Biochemist: A tyrosine on a strand of the target sits where both antibody chains meet it. The target is a cysteine-rich CPCC domain-containing protein from Gammaproteobacteria, and the binder is an Fv, numbered sequentially along each chain.

Target: MRDLPCPCCGFVTLECEYGSYDICPLCGWEDDAVQLANPTSEGGANSISLADAQMSLLNEYPITVRLAGGFRRGLGWRPLDANDLEAANVLKTVKHWHTIAVRFESEAYWLVNGTNDVKV

Starting Fv: VH: EVQLVQSGAEVKKPGSSVKVSCKASGYTSSSYEISWVRQAPGQGLEWMGEIVLIFGTPYYAQKFQGRVTITADESTSTAYMELSSLRSEDTAVYYCARTEYDFEEGAAYWGQGTLVTVSS VL: NFMLTQPHSVSESPGKTVTISCTRSSGNIGSQRVQWYQQRPGSAPTTVIYRDDKRLSGVPDRFSGSIDSSSNSASLTISGLKTEDEADYYCQSRDSRSKSRVFGGGTKLTVL

Backbone model:
């Protein structure tokens, strides 16, 4: 069983598949599969969105920090980009966004090797 | 607020099956889980399993694997728990509990309970 | 699964404060949120605390929840005890490996 990068902070802190409601011991992000699929949506296990939580987190742990609290930052992890935020805002207007979740590592758009065939 | 109403008490013979319903009414969220928990006379709460609506997949406690089936019908806002091969030690009050994530993030709301008596 | 251990019973006088402990046997208490349920005799459980320390709407502010990482435990504290607080109290967490919800054994609170 392989540890996973926290979607919010990128440090390898999660012990299970995504959507486990595990709480990241470094940044406090609670692993809510629906919020992972909808990164600009507030409400759920976390009161703020993944995008807002990450923005605050990156002020404390800029992407140049690779080790914190005894955890390494995932090599494949990336912060949200403008395309992620734009796509999420469009989904919020559809009213059925709650039927979409991210659960598997292969679906994780915050990882370079998720469902995207991205060359690093 | 969410209100959960369960089906009425049942008296069953050993070897038979029981199916308990749990209907949600009032203001409900789009992101929730339904757990089934039982309580034998004079005993504590025992988790039987749950259905996570987003995943559509039920999870069962190992003790009940193979005897319990948990389903949900979104069109009627009703969840079901069916327990087969009943024994006298299955005599208990059966509760449904709905965990809401859109409202009061992660709070559980409980049904009134359904007494199932298994006697020969 | 891990176990959540609660004292079997606690008692205290009206107006006083009681604390009910909930100790996790393995893994970290802080890795999953802890809930507290109240069950009066003959009634269904009701949520009093969710997400470690949040009160459900309508629960008096004399109920509070906390986490103590050093003892690997959660606590429910009830101040200003009233006779209506006499009930069984259960803590609950989740084991993400087995996908199970784990309940403590329950604590009977007697208000003398």
């Amino acid at each position: 069983m392989r540890d996973l990068p926290c979607p919010c902070c990128g440090f390898v802190t999660l012990e299970c598949e995504y959507g486990s409601y595990d709480i990241c011991p470094l940044c406090g992000w609670e692993d809510d599969a629906v919020q992972l699929a909808n990164p600009t949506s507030e409400g759920g296990a976390n009161s703020i969105s993944l995008a807002d939580a990450q923005m605050s987190l990156l002020n404390e742990y800029p992407i140049t920090v690779r080790l914190a609290g005894g955890f390494r930052r995932g090599l494949g992890w990336r912060p949200l980009d403008a395309n992620d935020l734009e796509a999420a805002n469009v989904l919020k207007t559809v009213k059925h966004w709650h039927t979409i979740a991210v659960r598997f590592e292969s679906e994780a758009y915050w990882l370079v090797n998720g469902t995207n065939d991205v060359k690093v | 607020e969410v209100q959960l109403v369960q089906s009425g008490a049942e008296v069953k013979k050993p070897g038979s099956s029981v199916k308990v319903s749990c209907k949600a009414s009032g203001y409900t969220s789009s992101s929730y889980e339904i757990s089934w928990v039982r309580q034998a006379p004079g005993q504590g709460l025992e988790w039987m399993g749950e259905i996570v609506l987003i995943f559509g997949t039920p999870y069962y406690a190992q003790k009940f694997q193979g005897r319990v089936t948990i389903t949900a019908d979104e069109s009627t806002s009703t969840a079901y728990m069916e327990l087969s091969s009943l024994r006298s030690e299955d005599t208990a009050v059966y509760y449904c509990a709905r965990t809401e994530y859109d409202f009061e993030e992660g709070a559980a709301y409980w049904g009134q309970g359904t007494l199932v008596t298994v006697s020969s | 699964n891990f176990m959540l251990t609660q004292p079997h019973s606690v008692s205290e006088s009206p107006g006083k404060t009681v604390t009910i402990s909930c100790t996790r046997s393995s893994g970290n208490i802080g890795s999953q949120r802890v809930q507290w349920y109240q069950q009066r005799p003959g009634s269904a459980p009701t949520t009093v605390i969710y997400r470690d320390d949040k009160r459900l709407s309508g629960v008096p502010d004399r109920f509070s929840g906390s986490i103590d990482s050093s003892s690997n435990s959660a606590s429910l504290t009830i101040s200003g005890l009233k006779t209506e607080d006499e009930a069984d109290y259960y803590c609950q967490s989740r084991d993400s490996r087995s996908k199970s919800r784990v309940f403590g054994g329950g604590t009977k609170l007697t208000v003398l």

Structural biologist: None of these binders has been made or tested; structures and binding effects alike are predictions.

Biochemist: VH Tyr101, in CDR-H3, rests against that target tyrosine, Tyr21, and Gly44. Tell me whether lysine in place of Tyr101 affects binding.

Structural biologist: It seems to: predicted binding weakens sharply. No reliable pose emerges, perhaps because lysine cannot replace the ring's broad surface.

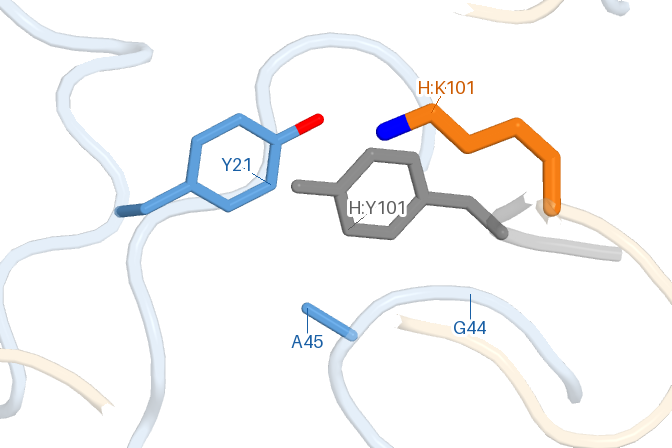
Lysine (orange) in place of VH Tyr101 (gray), overlaid on the parent pose by target Tyr21 and Gly44 (blue). Throughout, dashed lines are the polar contacts of just the one model drawn; the text follows the consensus of the predictions, so the two can differ.

Biochemist: VL Ser31 hydrogen-bonds to target Ile23, backbone to backbone, while VL Lys99 pairs with target Glu17 near the like-charged Arg103. Any binding penalty from histidine in place of Ser31 and serine in place of Lys99?

Structural biologist: Yes, a large predicted penalty, with no convincing complex. Disturbed backbone pairing or a lost salt bridge could be responsible.

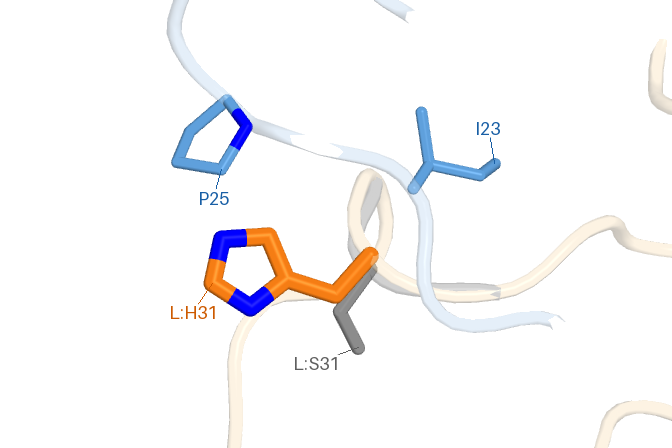
Histidine in place of VL Ser31, overlaid near target Ile23 and Pro25.

Biochemist: VH Glu104, in CDR-H3, has no consistent target contact. What is the expected outcome of alanine in its place?

Structural biologist: Probably improved binding, so this becomes the parent sequence for subsequent changes. Alanine only grazes target Gly43 and Gly44; shedding bulk or charge near an acidic surface may be what helps.

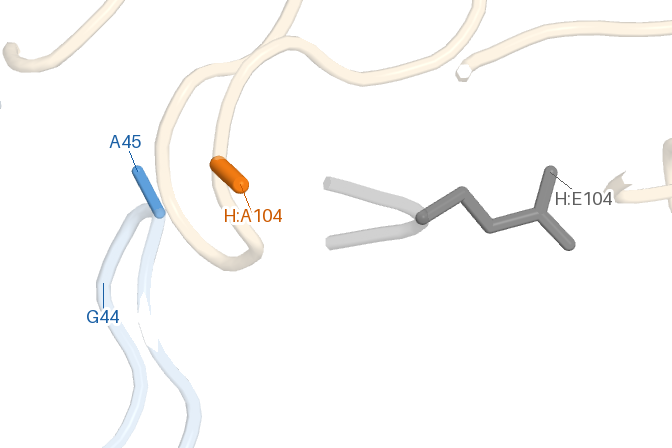
Alanine in place of VH Glu104, near target Gly44 and Ala45.

Biochemist: VH Ile54, in CDR-H2, lies against target Thr99 and Ala101. Does arginine in its place affect binding?

Structural biologist: It seems to: modelled binding is far weaker. The pose is uncertain, and a long, charged side chain probably suits this small patch poorly.

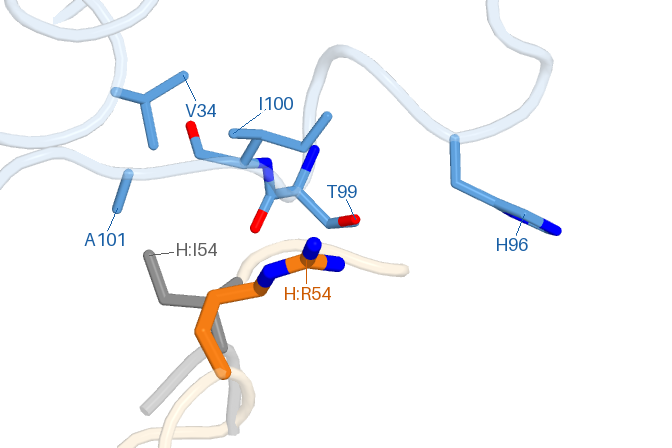
Arginine in place of VH Ile54, overlaid near target Thr99 and Ala101.

Biochemist: Any penalty from arginine in place of VL Lys99, the CDR-L3 partner of target Glu17?

Structural biologist: None; it's a predicted bonus, and we keep it. Arginine trades the salt bridge for hydrogen bonds to the target backbone at Tyr18 and Gly19, plausibly because its guanidinium offers several donors. VH Tyr59 and Asp102 also gain hydrogen bonds, to target Glu17 and His98 respectively.

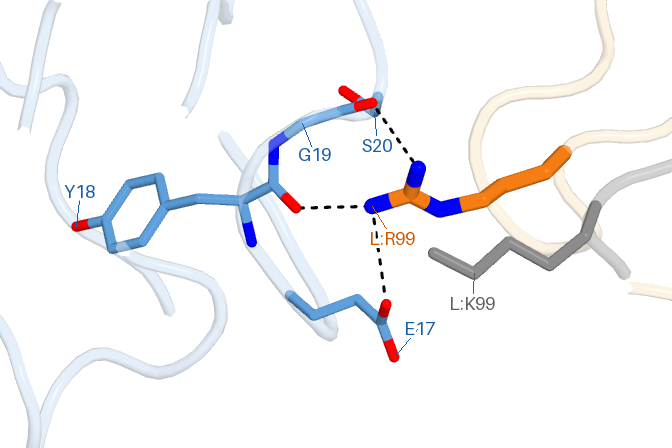
Arginine in place of VL Lys99, near target Glu17, Tyr18 and Gly19.

Biochemist: VH Phe55 contacts target Ala33, Ala101 and Arg103. What should we expect from glutamine in its place?

Structural biologist: Probably diminished binding. Glutamine retains only Ala101, and VH Tyr59 loses its bond to target Glu17. New contacts elsewhere with target Tyr21 apparently cannot make up for the ring.

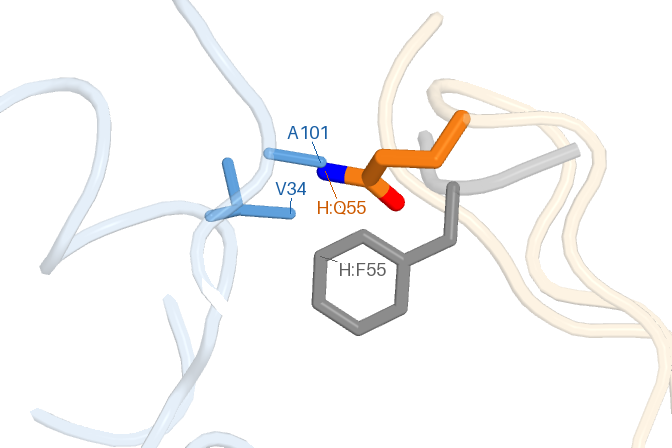
Glutamine in place of VH Phe55, near target Val34 and Ala101.

Biochemist: VL Arg51, in CDR-L2, forms a salt bridge with target Glu30 and hydrogen-bonds to Ala45's backbone. Tell me whether leucine in its place matters.

Structural biologist: It seems to: predicted binding falls steeply. No dependable pose results, likely because leucine can supply neither interaction.

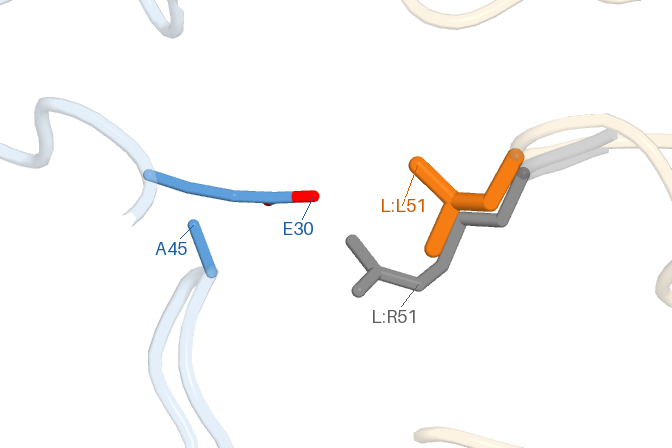
Leucine in place of VL Arg51, overlaid near target Glu30 and Ala45.

Biochemist: VH Ser30 brushes target His98, and VH Asp102 hydrogen-bonds to it. Any penalty from histidine in place of Ser30 and lysine in place of Asp102?

Structural biologist: None; computed binding improves, and both join the parent sequence. The new histidine leans on His98 and hydrogen-bonds to it, while lysine skims target Gly43. VH Tyr101 leaves target Tyr21 to pack and hydrogen-bond with Asp32, and VH Tyr32 takes up Tyr21. Either change could drive the gain.

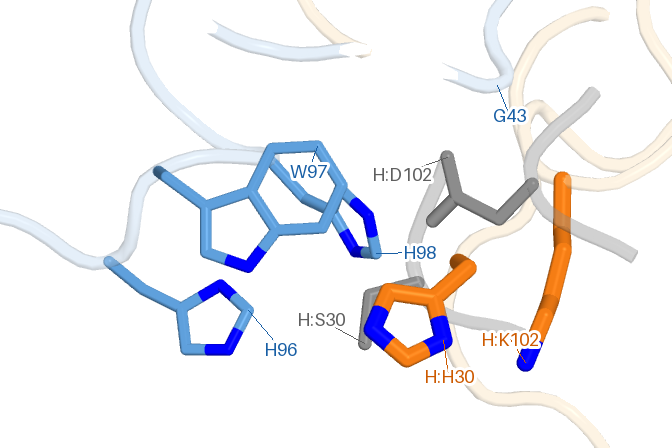
Histidine and lysine in place of VH Ser30 and Asp102, near target His98 and Gly43.

Biochemist: VL Arg33, in CDR-L1, lies on target Ile23 and pairs with Glu30. What is the expected outcome of lysine in its place?

Structural biologist: Probably greatly diminished binding, with no trustworthy pose. The charge is preserved, so arginine's reach or flat guanidinium seems to matter.

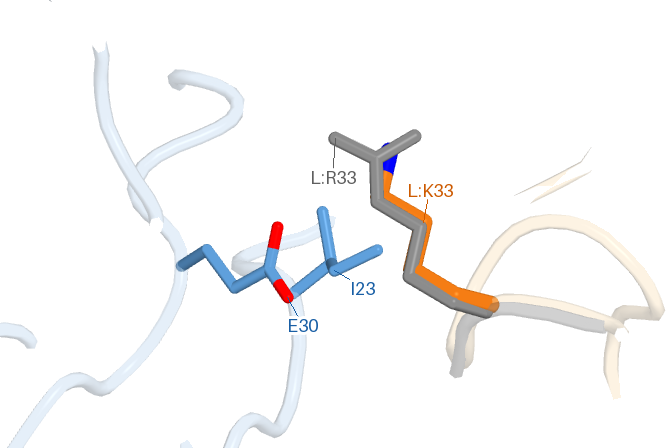
Lysine in place of VL Arg33, overlaid near target Ile23 and Glu30.

Biochemist: Does leucine in place of VH Ile54, which touches target Thr99 and Ala101, affect binding?

Structural biologist: It seems to: predicted binding is much weaker. Leucine meets target Val34 and Thr99, the pose shifts, and VH Tyr32 and Tyr101 lose target Tyr21 and Asp32 respectively. That suggests isoleucine's branching helps seat the Fv.

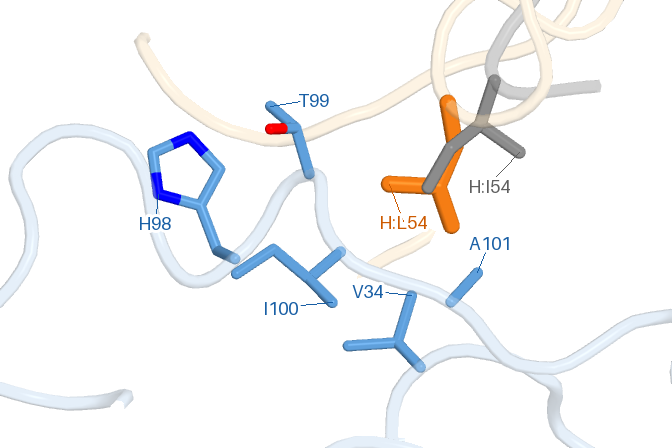
Leucine in place of VH Ile54, near target Val34, Thr99 and Ala101.

Biochemist: VH His30 holds target His98, and VH Glu105 rests on target Tyr21. Any penalty from serine in place of His30 and glycine in place of Glu105?

Structural biologist: None; it's a modelled bonus, and both carry forward. Serine hardly reaches His98, or glycine Tyr21, but VH Ala104 now settles against Tyr21. Glycine may let the loop fit better, though its effect isn't isolated.

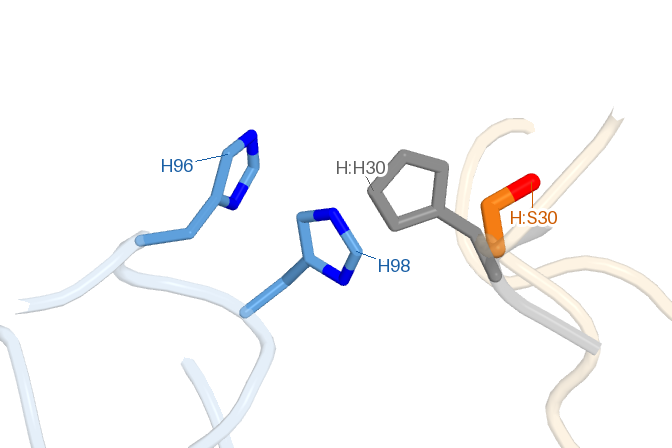
Serine in place of VH His30, near target His96 and His98.

Biochemist: VH Phe55 now touches target Ala33 and Arg103; VL Arg51 still engages target Glu30 and Ala45. What do you expect from tyrosine in place of Phe55 and histidine in place of Arg51?

Structural biologist: Probably much poorer binding. Tyrosine contacts target Ala101 and Arg103, histidine merely rests on Ala45, and VH Tyr101 loses target Asp32. The missing salt bridge is a plausible cause, but either change may contribute.

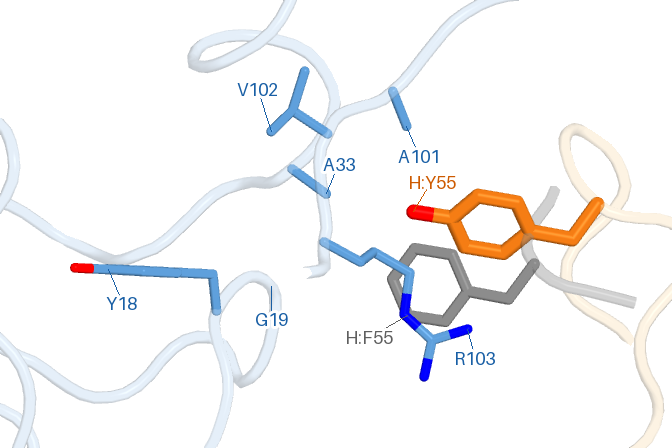
Tyrosine in place of VH Phe55, near target Ala33, Ala101 and Arg103.

Biochemist: VH Thr57 packs and hydrogen-bonds with target Arg103; VH Ala104 sits against target Tyr21 and Ala45. Tell me whether isoleucine in place of Thr57 and arginine in place of Ala104 affect binding.

Structural biologist: They seem to: computed binding weakens. Isoleucine scarcely meets Arg103, and arginine keeps only Tyr21. The cost could come from the lost hydroxyl, the added bulk or both.

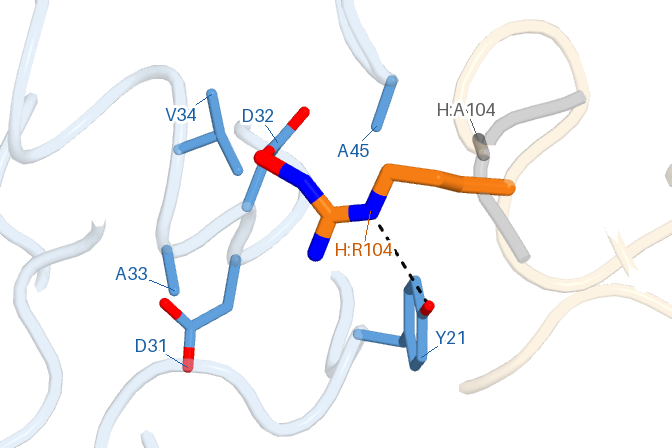
Arginine in place of VH Ala104, near target Tyr21 and Ala45.

Biochemist: Any penalty from methionine in place of VH Phe55, against target Ala33 and Arg103, together with phenylalanine in place of VL Arg94, which grazes target Ser20?

Structural biologist: Yes, a predicted penalty. The new phenylalanine packs against target Ser20 and Tyr21, but methionine only brushes Ala101 and Arg103, and VH Tyr101 loses its bond to target Asp32. Looser CDR-H2 packing may outweigh the gains, though the changes can't be separated.

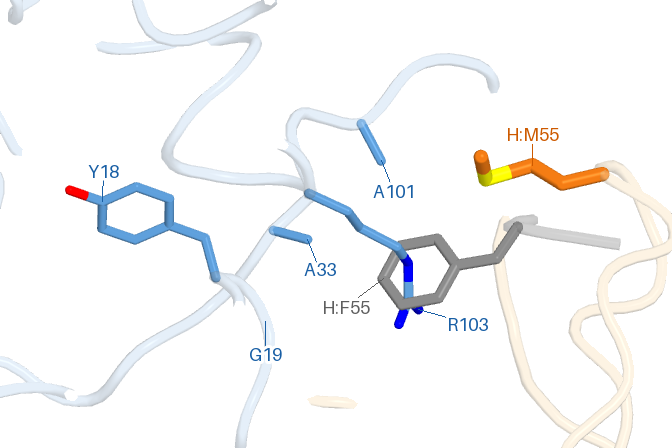
Methionine in place of VH Phe55, near target Ala33, Ala101 and Arg103.

Biochemist: VH Ile54 now spans target Thr99, Ile100 and Ala101. What is the expected outcome of tryptophan in its place?

Structural biologist: Probably diminished binding. Tryptophan lies on target His98 instead, and VH Tyr59 loses its bond to target Glu17. The ring is presumably too large for isoleucine's niche.

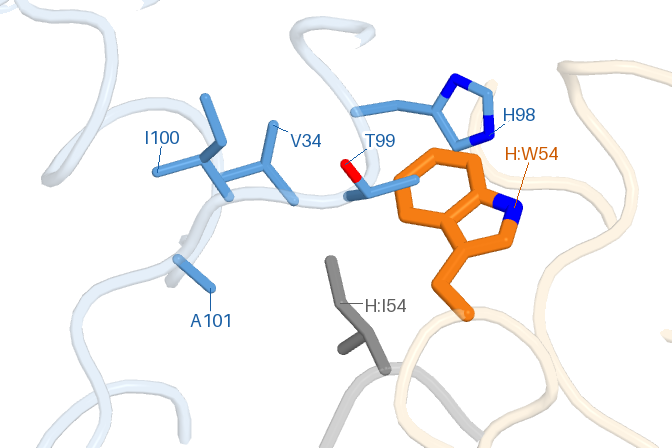
Tryptophan in place of VH Ile54, near target His98 through Ala101.

Biochemist: Which design ranks highest overall?

Structural biologist: The one with lysine, alanine and glycine in place of VH Asp102, Glu104 and Glu105, and arginine in place of VL Lys99; VH position 30 is serine again. Its interface is confidently modelled, and its predicted binding is far better than the start's.

Its sequence: VH: EVQLVQSGAEVKKPGSSVKVSCKASGYTSSSYEISWVRQAPGQGLEWMGEIVLIFGTPYYAQKFQGRVTITADESTSTAYMELSSLRSEDTAVYYCARTEYKFAGGAAYWGQGTLVTVSS VL: NFMLTQPHSVSESPGKTVTISCTRSSGNIGSQRVQWYQQRPGSAPTTVIYRDDKRLSGVPDRFSGSIDSSSNSASLTISGLKTEDEADYYCQSRDSRSRSRVFGGGTKLTVL

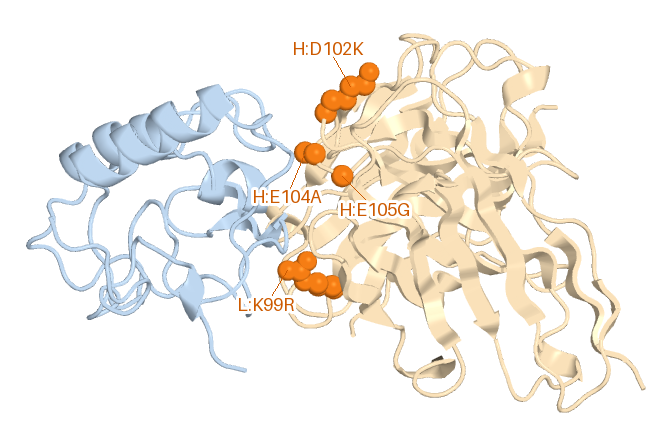
The final complex, target pale blue and binder pale orange, with side chains that differ from the start as orange spheres.

Biochemist: So what does this target want from a binder?

Structural biologist: The predictions favor arginines at VL 33 and 51 around target Glu30, and another at VL 99 for the backbone at target Gly19. In VH, they favor isoleucine at 54 against target Thr99 through Ala101, phenylalanine at 55 against target Ala33 and Arg103, and tyrosine at 101 beside target Asp32. A small side chain suits VH 104, near target Tyr21. Support for VH Thr57, Lys102 and Gly105, and for VL Ser31, comes only from paired changes.

They disfavor stripping the rings from VH 55 and 101, putting charge or bulk at VH 54, and assuming that similar residues are interchangeable: leucine at VH 54 and lysine at VL 33 both carry large predicted costs.